# Nanobody substitutions at a mixed surface of DsrH

This site on the DsrH protein of *Vibrio* posed a problem of mixed chemistry. Leucines and valines on its strands lay beside helical aspartates and exposed backbone, so a binder had to cover nonpolar surface while accommodating polar groups that are costly to remove from water.

Target sequence: MLHIVKHLEKLPLLSAYLLDGDVVLLTENAVYAAAVHSPYQASINDQNLWLVLYEDLHARGWLEKCDPRISVVTMSDFVDLTVTHDKSITW

Starting nanobody (VHH): QVQLVESGGGVVQPGRSLRLSCAASGFTYRLAVEGWYRQAPGKQRELVASIFVSMGYANYADSVKGRFTISRDNSKNTMYLQMNSLKPEDTAVYYCAKKAIGPGGEYYDYWGQGTQVTVSS

A model of the two together, with the target as the first chain:
């Protein structure tokens, strides 16, 4: 399942819903959770694939502040992710 | 099925360079994160660098920023780690890994067998 996250504060709740093999994409203001010293760092785990949208990072000036465990993807990749997954949840 | 094979490890003096290669064979995924990890004796395995296959944006651990460069040749399905200005603390077994998303949204986690890098006088 694909989880699209727009709201930072939803990350602790999201963590309770994550299943093995789920993919998380951080968008909009949720991209601040990708920062190395983010207070939401505890929500990020190694069992799931964590992604962050380039366009939203770039717009906020945070491209070089990302935790290396979280991979930067483009809008084109985002479209491909939504096509690939039958189900997605927006947070 | 995907197989990952690292090469390019060795023994070098401090300040020298090495280039690691990770050749992938088998099924090709267009939605994937490729990365290099390392594990020194007595330490936990740590992420060194990662790159998303389709776009080429790379992330680096702070300890290697400015010295190491990850890159990818899509035509050869091969990932590289250029390691410059090597230090004794870079001594480790280096692993390549691929975290891939299949056509049905399945998540796959593939690892190589590792290649030894030793930096010493």
């Amino acid at each position: 399942m694909l989880h699209i996250v727009k709201h930072l504060e939803k990350l602790p709740l999201l963590s309770a819903y994550l299943l093995d093999g789920d993919v998380v994409l951080l968008t909009e203001n949720a991209v601040y959770a990708a920062a190395v010293h983010s207070p939401y760092q505890a929500s990020i785990n190694d069992q799931n694939l964590w992604l962050v949208l380039y366009e939203d990072l770039h717009a906020r000036g945070w491209l070089e502040k990302c935790d290396p465990r979280i991979s930067v993807v483009t809008m084109s990749d985002f479209v491909d992710l939504t096509v690939t997954h039958d189900k997605s949840i927006t947070w | 099925q995907v197989q990952l094979v690292e090469s390019g490890g060795g023994v070098v003096q401090p300040g020298r360079s090495l280039r690691l290669s990770c050749a992938a064979s088998g099924f090709t995924y267009r939605l994937a994160v490729e990365g290099w990890y390392r594990q020194a004796p007595g330490k936990q395995r740590e992420l060194v660098a990662s790159i998303f296959v389709s776009m080429g944006y790379a992330n680096y651990a702070d300890s290697v920023k400015g010295r190491f460069t990850i890159s990818r040749d899509n035509s050869k399905n091969t990932m590289y780690l250029q390691m410059n200005s090597l230090k004794p603390e870079d001594t480790a077994v280096y692993y390549c890994a691929k975290k891939a998303i299949g056509p049905g949204g399945e998540y796959y986690d593939y690892w190589g067998q590792g290649t030894q890098v030793t930096v010493s006088s």

All structures and outcomes here were computed, by modelling each complex and assessing its interface, rather than measured. Numbering runs sequentially along each chain, not by an antibody scheme. Each design was compared with the template, the best sequence so far, and replaced it only by ranking better. Substitutions are always in the binder.

## Tyr57→Phe

Tyr57 in CDR2 rested against target Val72. Removing its hydroxyl left predicted binding essentially unchanged. Phe57 kept that contact and reached target Tyr54, which binder Met55 no longer touched, so gain and loss may have cancelled.

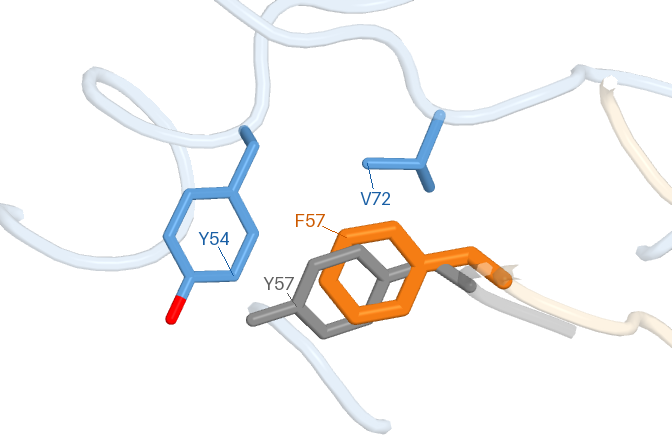
Tyr57→Phe beside target Tyr54 and Val72, with the old side chain gray, the new one orange and target residues blue. Throughout, dashed lines are the polar contacts of just the one model drawn; only those that persist from model to model count as bonds in the text.

## Leu31→Val + Met55→Ile

Leu31 in CDR1 contacted target Asp80 and Leu81, while Met55 lay against target Tyr54, Val72 and Thr74. The design ranked far worse. No reliable pose emerged, so contacts could not explain the loss, although both new side chains branch near the backbone and may have fitted poorly.

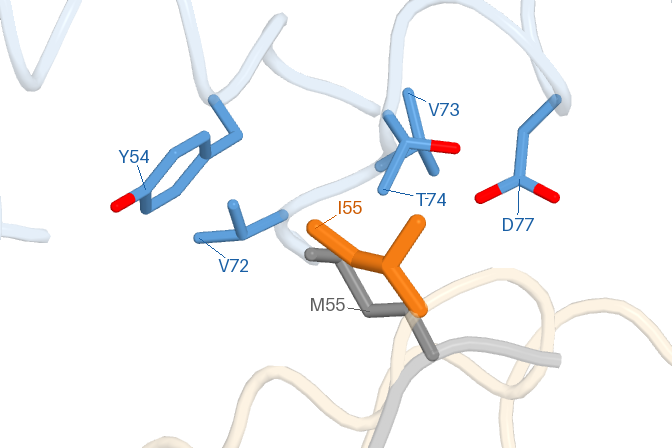
Met55→Ile, laid onto the template's pose, with target Tyr54, Val72, Thr74 and Asp77.

## Lys99→Arg + Gly102→Arg

In CDR3, Lys99 grazed target Asp46 and Leu49, and Gly102 grazed target Thr84. The ranking stayed about level. Arg99 leaned on target Leu49, Arg102 remained peripheral, and neither formed a salt bridge. New contacts by binder Leu31 and Tyr107 brought no net benefit.

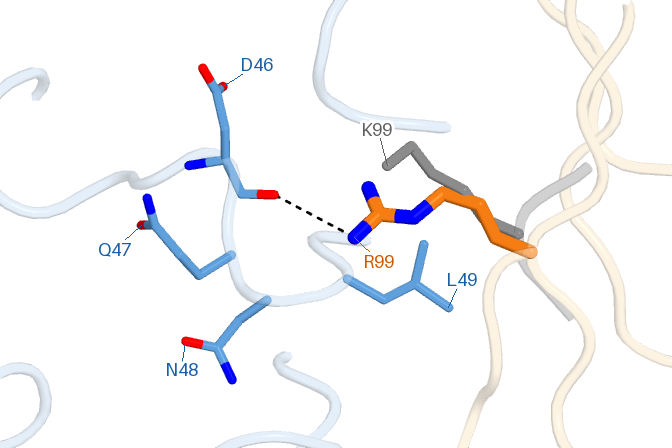
Lys99→Arg with target Asp46, Gln47, Asn48 and Leu49.

## Phe52→Tyr + Ser54→Asn

Phe52 in CDR2 covered target Leu51, Val73 and Asp77, and Ser54 hydrogen-bonded to that aspartate. Predicted binding was reduced. The pose was uncertain, so a buried hydroxyl at 52 or crowding at 54 remained only possible explanations.

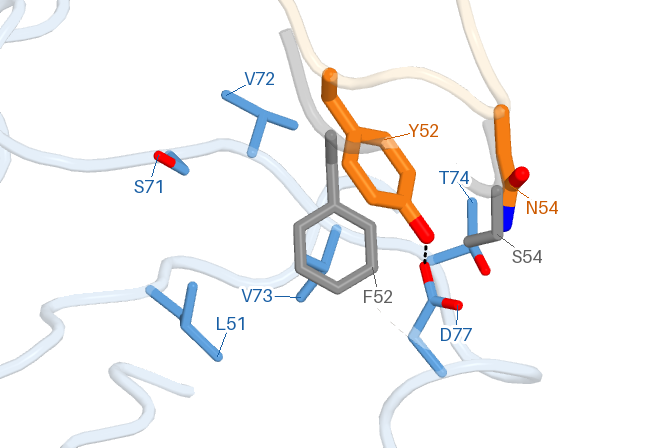
Phe52→Tyr + Ser54→Asn with target Leu51, Val73 and Asp77.

## Phe52→Trp + Met55→Asn

Phe52 sat on target Leu51, Val73 and Asp77, and Met55 on target Tyr54, Val72 and Thr74. This pair ranked far better and became the template.

Trp52 kept the old ring's contacts, reached target Leu49 and Ser71, and hydrogen-bonded to target Asp77. Asn55 exchanged packing for a hydrogen bond to the backbone of target Val72. Binder Lys99 and Gly105 gained bonds to the target backbone, while binder Val33 and Tyr107 loosened from target Leu49. Better pairing of polar groups probably helped, but this comparison alone could not divide the credit.

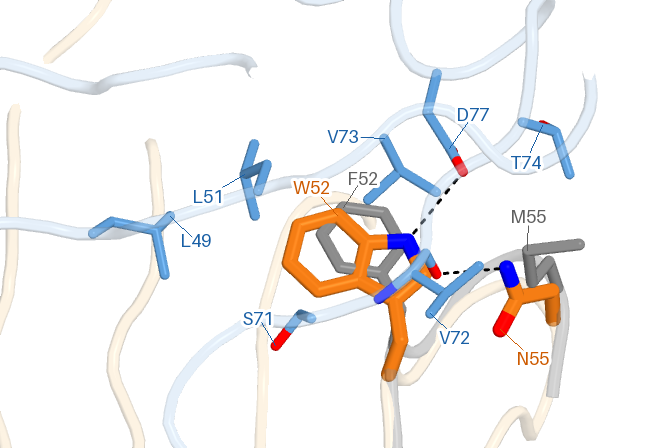
Phe52→Trp + Met55→Asn with target Leu49, Leu51, Val72, Val73 and Asp77.

## Arg30→His + Asn59→Asp

Arg30 in CDR1 formed salt bridges with target Asp77 and Asp80. Asn59 in CDR2 touched target Pro68 and hydrogen-bonded to the backbone of target Ile70. The design ranked worse. His30 made only a hydrogen bond to target Asp80, and Asp59 lost the backbone bond, plausibly because a carboxylate cannot donate one. Either loss could have mattered.

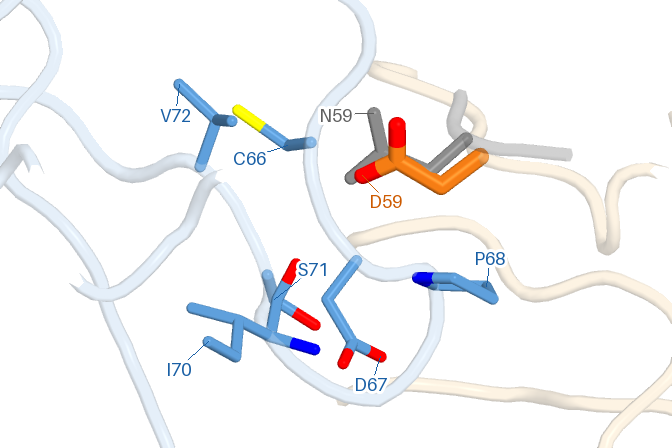
Asn59→Asp with target Asp67, Pro68 and Ile70.

## Trp52→Gln + Pro103→His

Trp52 spanned target Leu49, Leu51, Ser71, Val73 and Asp77, whereas Pro103 in CDR3 only brushed target Thr84. Predicted binding was sharply reduced. Gln52 hardly reached the target and His103 stayed marginal, making the loss of aromatic cover over the strands the likelier cause.

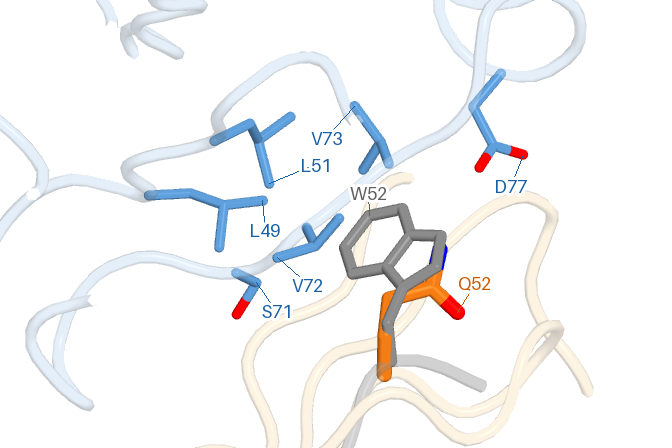
Trp52→Gln with target Leu49, Leu51, Val73 and Asp77.

## Gly105→Asp

Gly105 in CDR3 shared a backbone-to-backbone hydrogen bond with target Thr84. With aspartate there, the design ranked worse. Asp105 bonded to the backbone of target His85 and Asp86, but placed its charge near that aspartate. Repulsion, or the loss of glycine's flexibility, may have outweighed the new bonds.

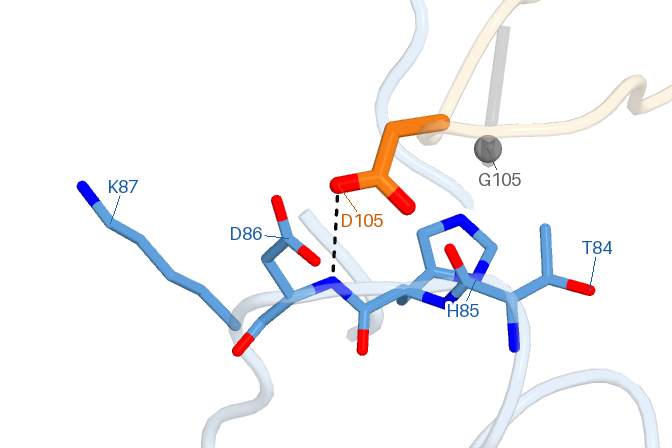
Gly105→Asp with target Thr84, His85, Asp86 and Lys87.

## Ser54→Ile + Tyr57→His

Ser54 hydrogen-bonded to target Asp77, and Tyr57 lay against target Tyr54 and Val72. The result ranked far worse. Ile54 had no hydroxyl to offer, and His57 retained only target Val72. Binder Arg30 and Leu31 also lost hold of target Asp77, suggesting a wider disturbance around this carboxylate.

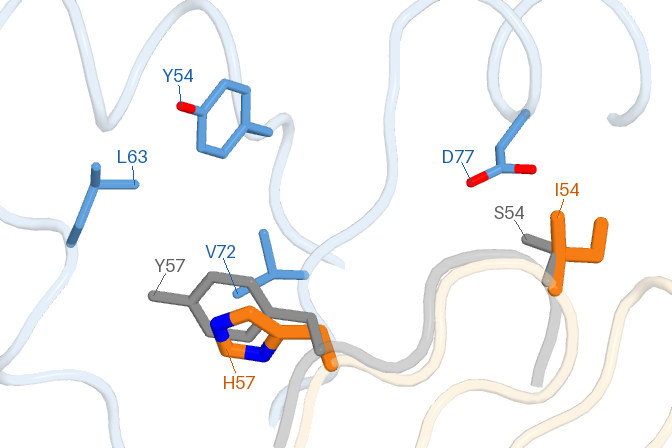
Ser54→Ile + Tyr57→His with target Tyr54, Val72 and Asp77.

## Leu31→Phe

Leu31 nestled against the target helix at Asp77, Asp80 and Leu81. This single substitution greatly reduced predicted binding. Phe31 touched only target Asp80, binder Trp52 left target Leu49, and binder Gly105 lost its backbone bond. The ring was probably too bulky and shifted other loops.

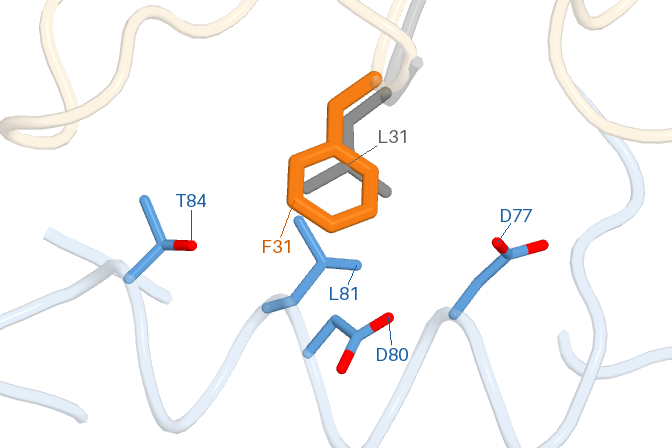
Leu31→Phe with target Asp77, Asp80, Leu81 and Thr84.

## Leu31→Trp + Val33→Ser

Leu31 held the same helical patch, while its CDR1 neighbour Val33 skimmed target Leu49 and Ser71. The pair ranked far worse. Trp31 found no stable contact, Ser33 remained marginal, and binder Arg30 lost its salt bridges. New hydrogen bonds elsewhere did not compensate, consistent with an oversized residue at 31 displacing the binder.

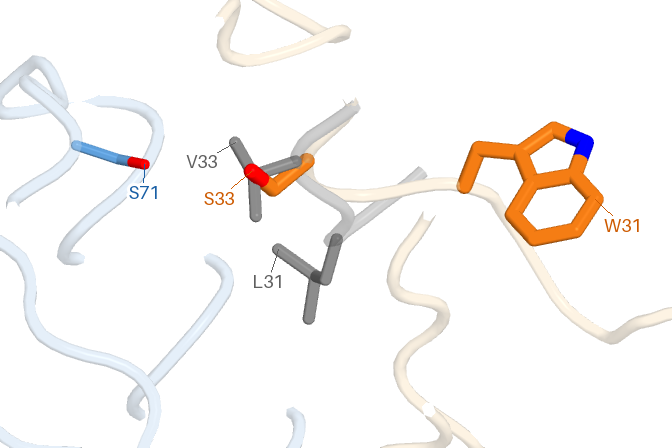
Leu31→Trp + Val33→Ser near target Ser71, with the old binder laid onto the new pose.

## Trp52→Phe + Tyr57→Phe

Trp52 covered the target strands and hydrogen-bonded to target Asp77, while Tyr57 contacted target Tyr54 and Val72. Predicted binding improved, and this design became the template. Phe52 covered target Leu51, Val73 and Asp77, Phe57 extended to target Thr74, and binder Asn55 took over hydrogen bonding to the aspartate.

Neither substitution was isolated in this step. However, the sequence differed from the earlier Tyr57→Phe design only by Met55→Asn. Since that design had merely matched the start, asparagine appeared to be a major contributor, and tryptophan dispensable.

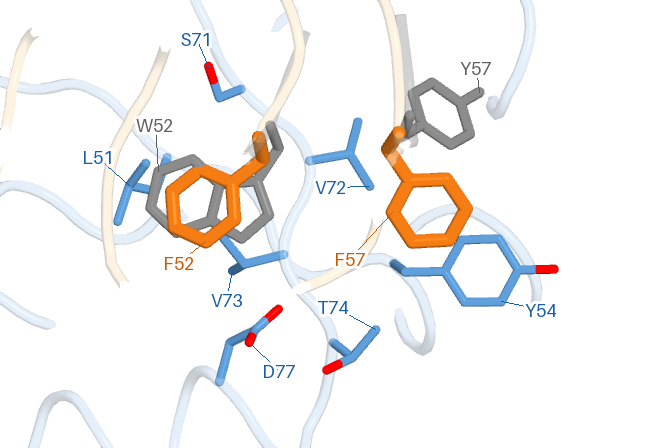
Trp52→Phe + Tyr57→Phe with target Leu51, Tyr54, Val72, Val73, Thr74 and Asp77.

## Arg30→Lys

Arg30 formed a salt bridge with target Asp80. Lysine left the ranking about the same. Lys30 made no lasting contact, suggesting that the bridge added little in this template or that a nearby positive charge sufficed.

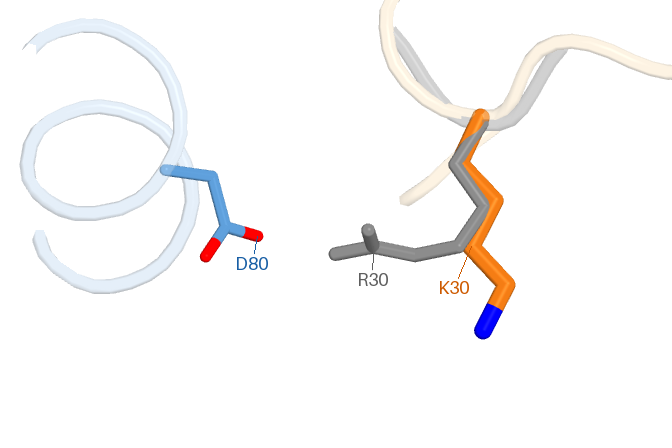
Arg30→Lys with target Asp80.

## Leu31→Tyr + Phe52→Ile

Leu31 met target Asp80 and Leu81, and Phe52 met target Leu51, Val73 and Asp77. A large reduction in predicted binding followed. The binder could not be placed reliably, leaving the cause open, though the result echoed earlier designs that added a ring at 31 or removed one at 52.

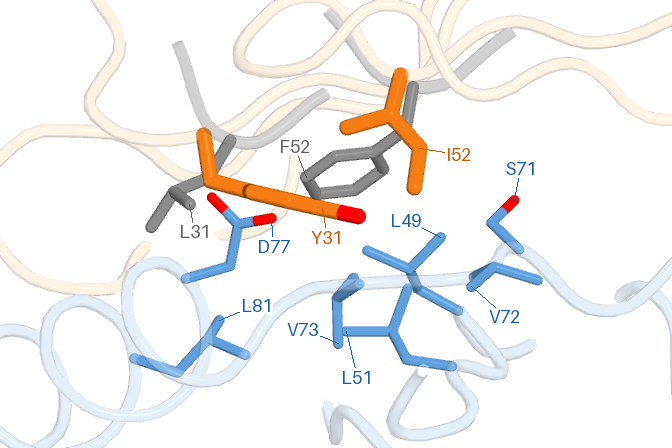
Leu31→Tyr + Phe52→Ile with target Leu51, Val73, Asp77 and Leu81.

## Asn55→Gly

Asn55 touched target Thr74 and hydrogen-bonded to target Asp77 and the Val72 backbone. Without this side chain, the design ranked worse. Gly55 only grazed the surface, so the missing amide bonds probably explained the drop.

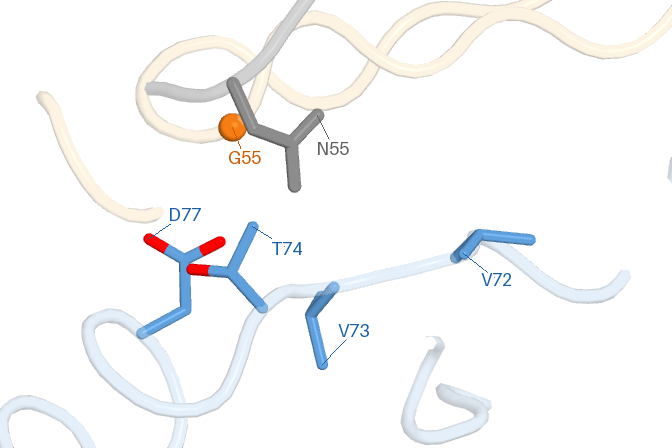
Asn55→Gly with target Val72, Val73, Thr74 and Asp77.

## Tyr107→Leu

Tyr107 in CDR3 lay against target Gly21 and Asn48. Leucine ranked better and was carried into the template. Leu107 kept those contacts and added target Leu49, from which binder Val33 withdrew, while binder Lys99 regained its bond to the backbone of target Asp46. The smaller aliphatic side chain may have let CDR3 settle more snugly.

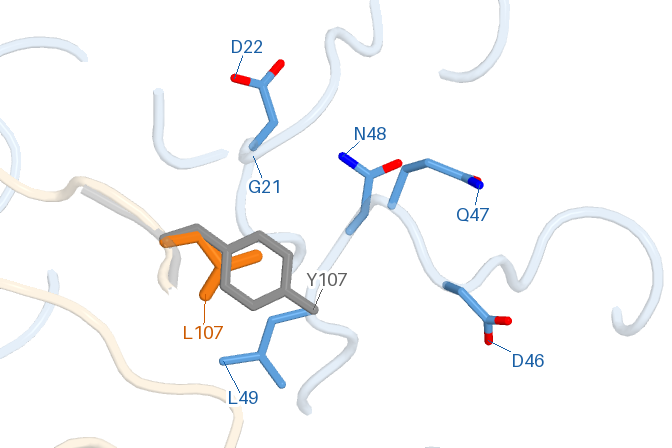
Tyr107→Leu with target Gly21, Asp46, Asn48 and Leu49.

## Asn55→Tyr

Asn55 linked target Asp77 and the Val72 backbone through hydrogen bonds. The tyrosine design ranked far worse. Tyr55 held no consistent contact, and extra packing by binder Val33 and Phe52 did not compensate. The ring probably could not fit where the compact amide had bonded.

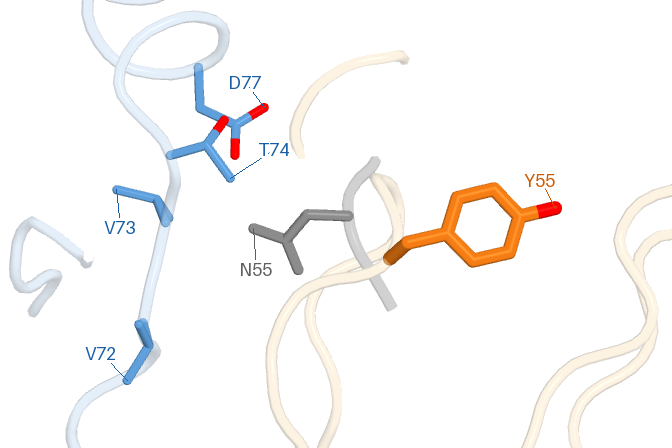
Asn55→Tyr with target Val72, Val73, Thr74 and Asp77.

## Met55→Asn + Tyr57→Phe + Tyr107→Leu

The best design overall differed from the start by these substitutions. It ranked far better than the start, and its interface was predicted with confidence.

Final sequence: QVQLVESGGGVVQPGRSLRLSCAASGFTYRLAVEGWYRQAPGKQRELVASIFVSNGFANYADSVKGRFTISRDNSKNTMYLQMNSLKPEDTAVYYCAKKAIGPGGELYDYWGQGTQVTVSS

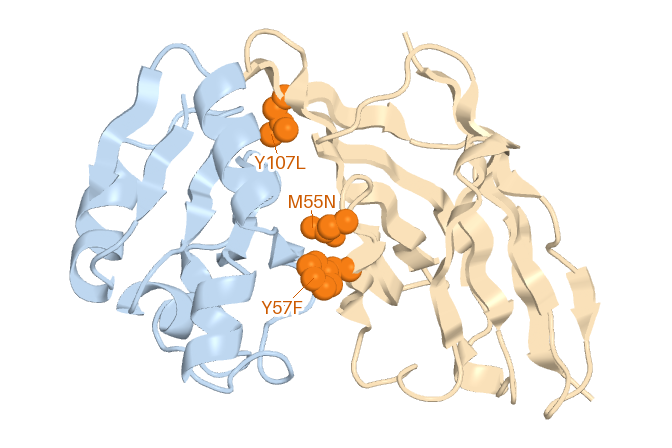
The final complex, with the target pale blue, the binder pale orange and side chains differing from the start as orange spheres.

The predictions favored an interface centred on CDR2. Binder position 52 suited phenylalanine or tryptophan over target Leu51 and Val73, and position 57 suited phenylalanine against target Tyr54, Val72 and Thr74. Compact hydrogen-bond donors accompanied these rings, above all Asn55, which served both target Asp77 and the Val72 backbone. Binder Ser54 and Asn59 made similar bonds, though they were changed only alongside other residues.

On the flanks, the models preferred leucine at 31 against the target helix, leucine at 107 against target Leu49, and glycine at 105. Either arginine or lysine served at 30, and extra arginine in CDR3 gained nothing. The predictions argued against aromatic bulk at 31 or 55, a missing side chain at 55, and negative charge near target Asp86, while paired substitutions also cautioned against losing the ring at 52.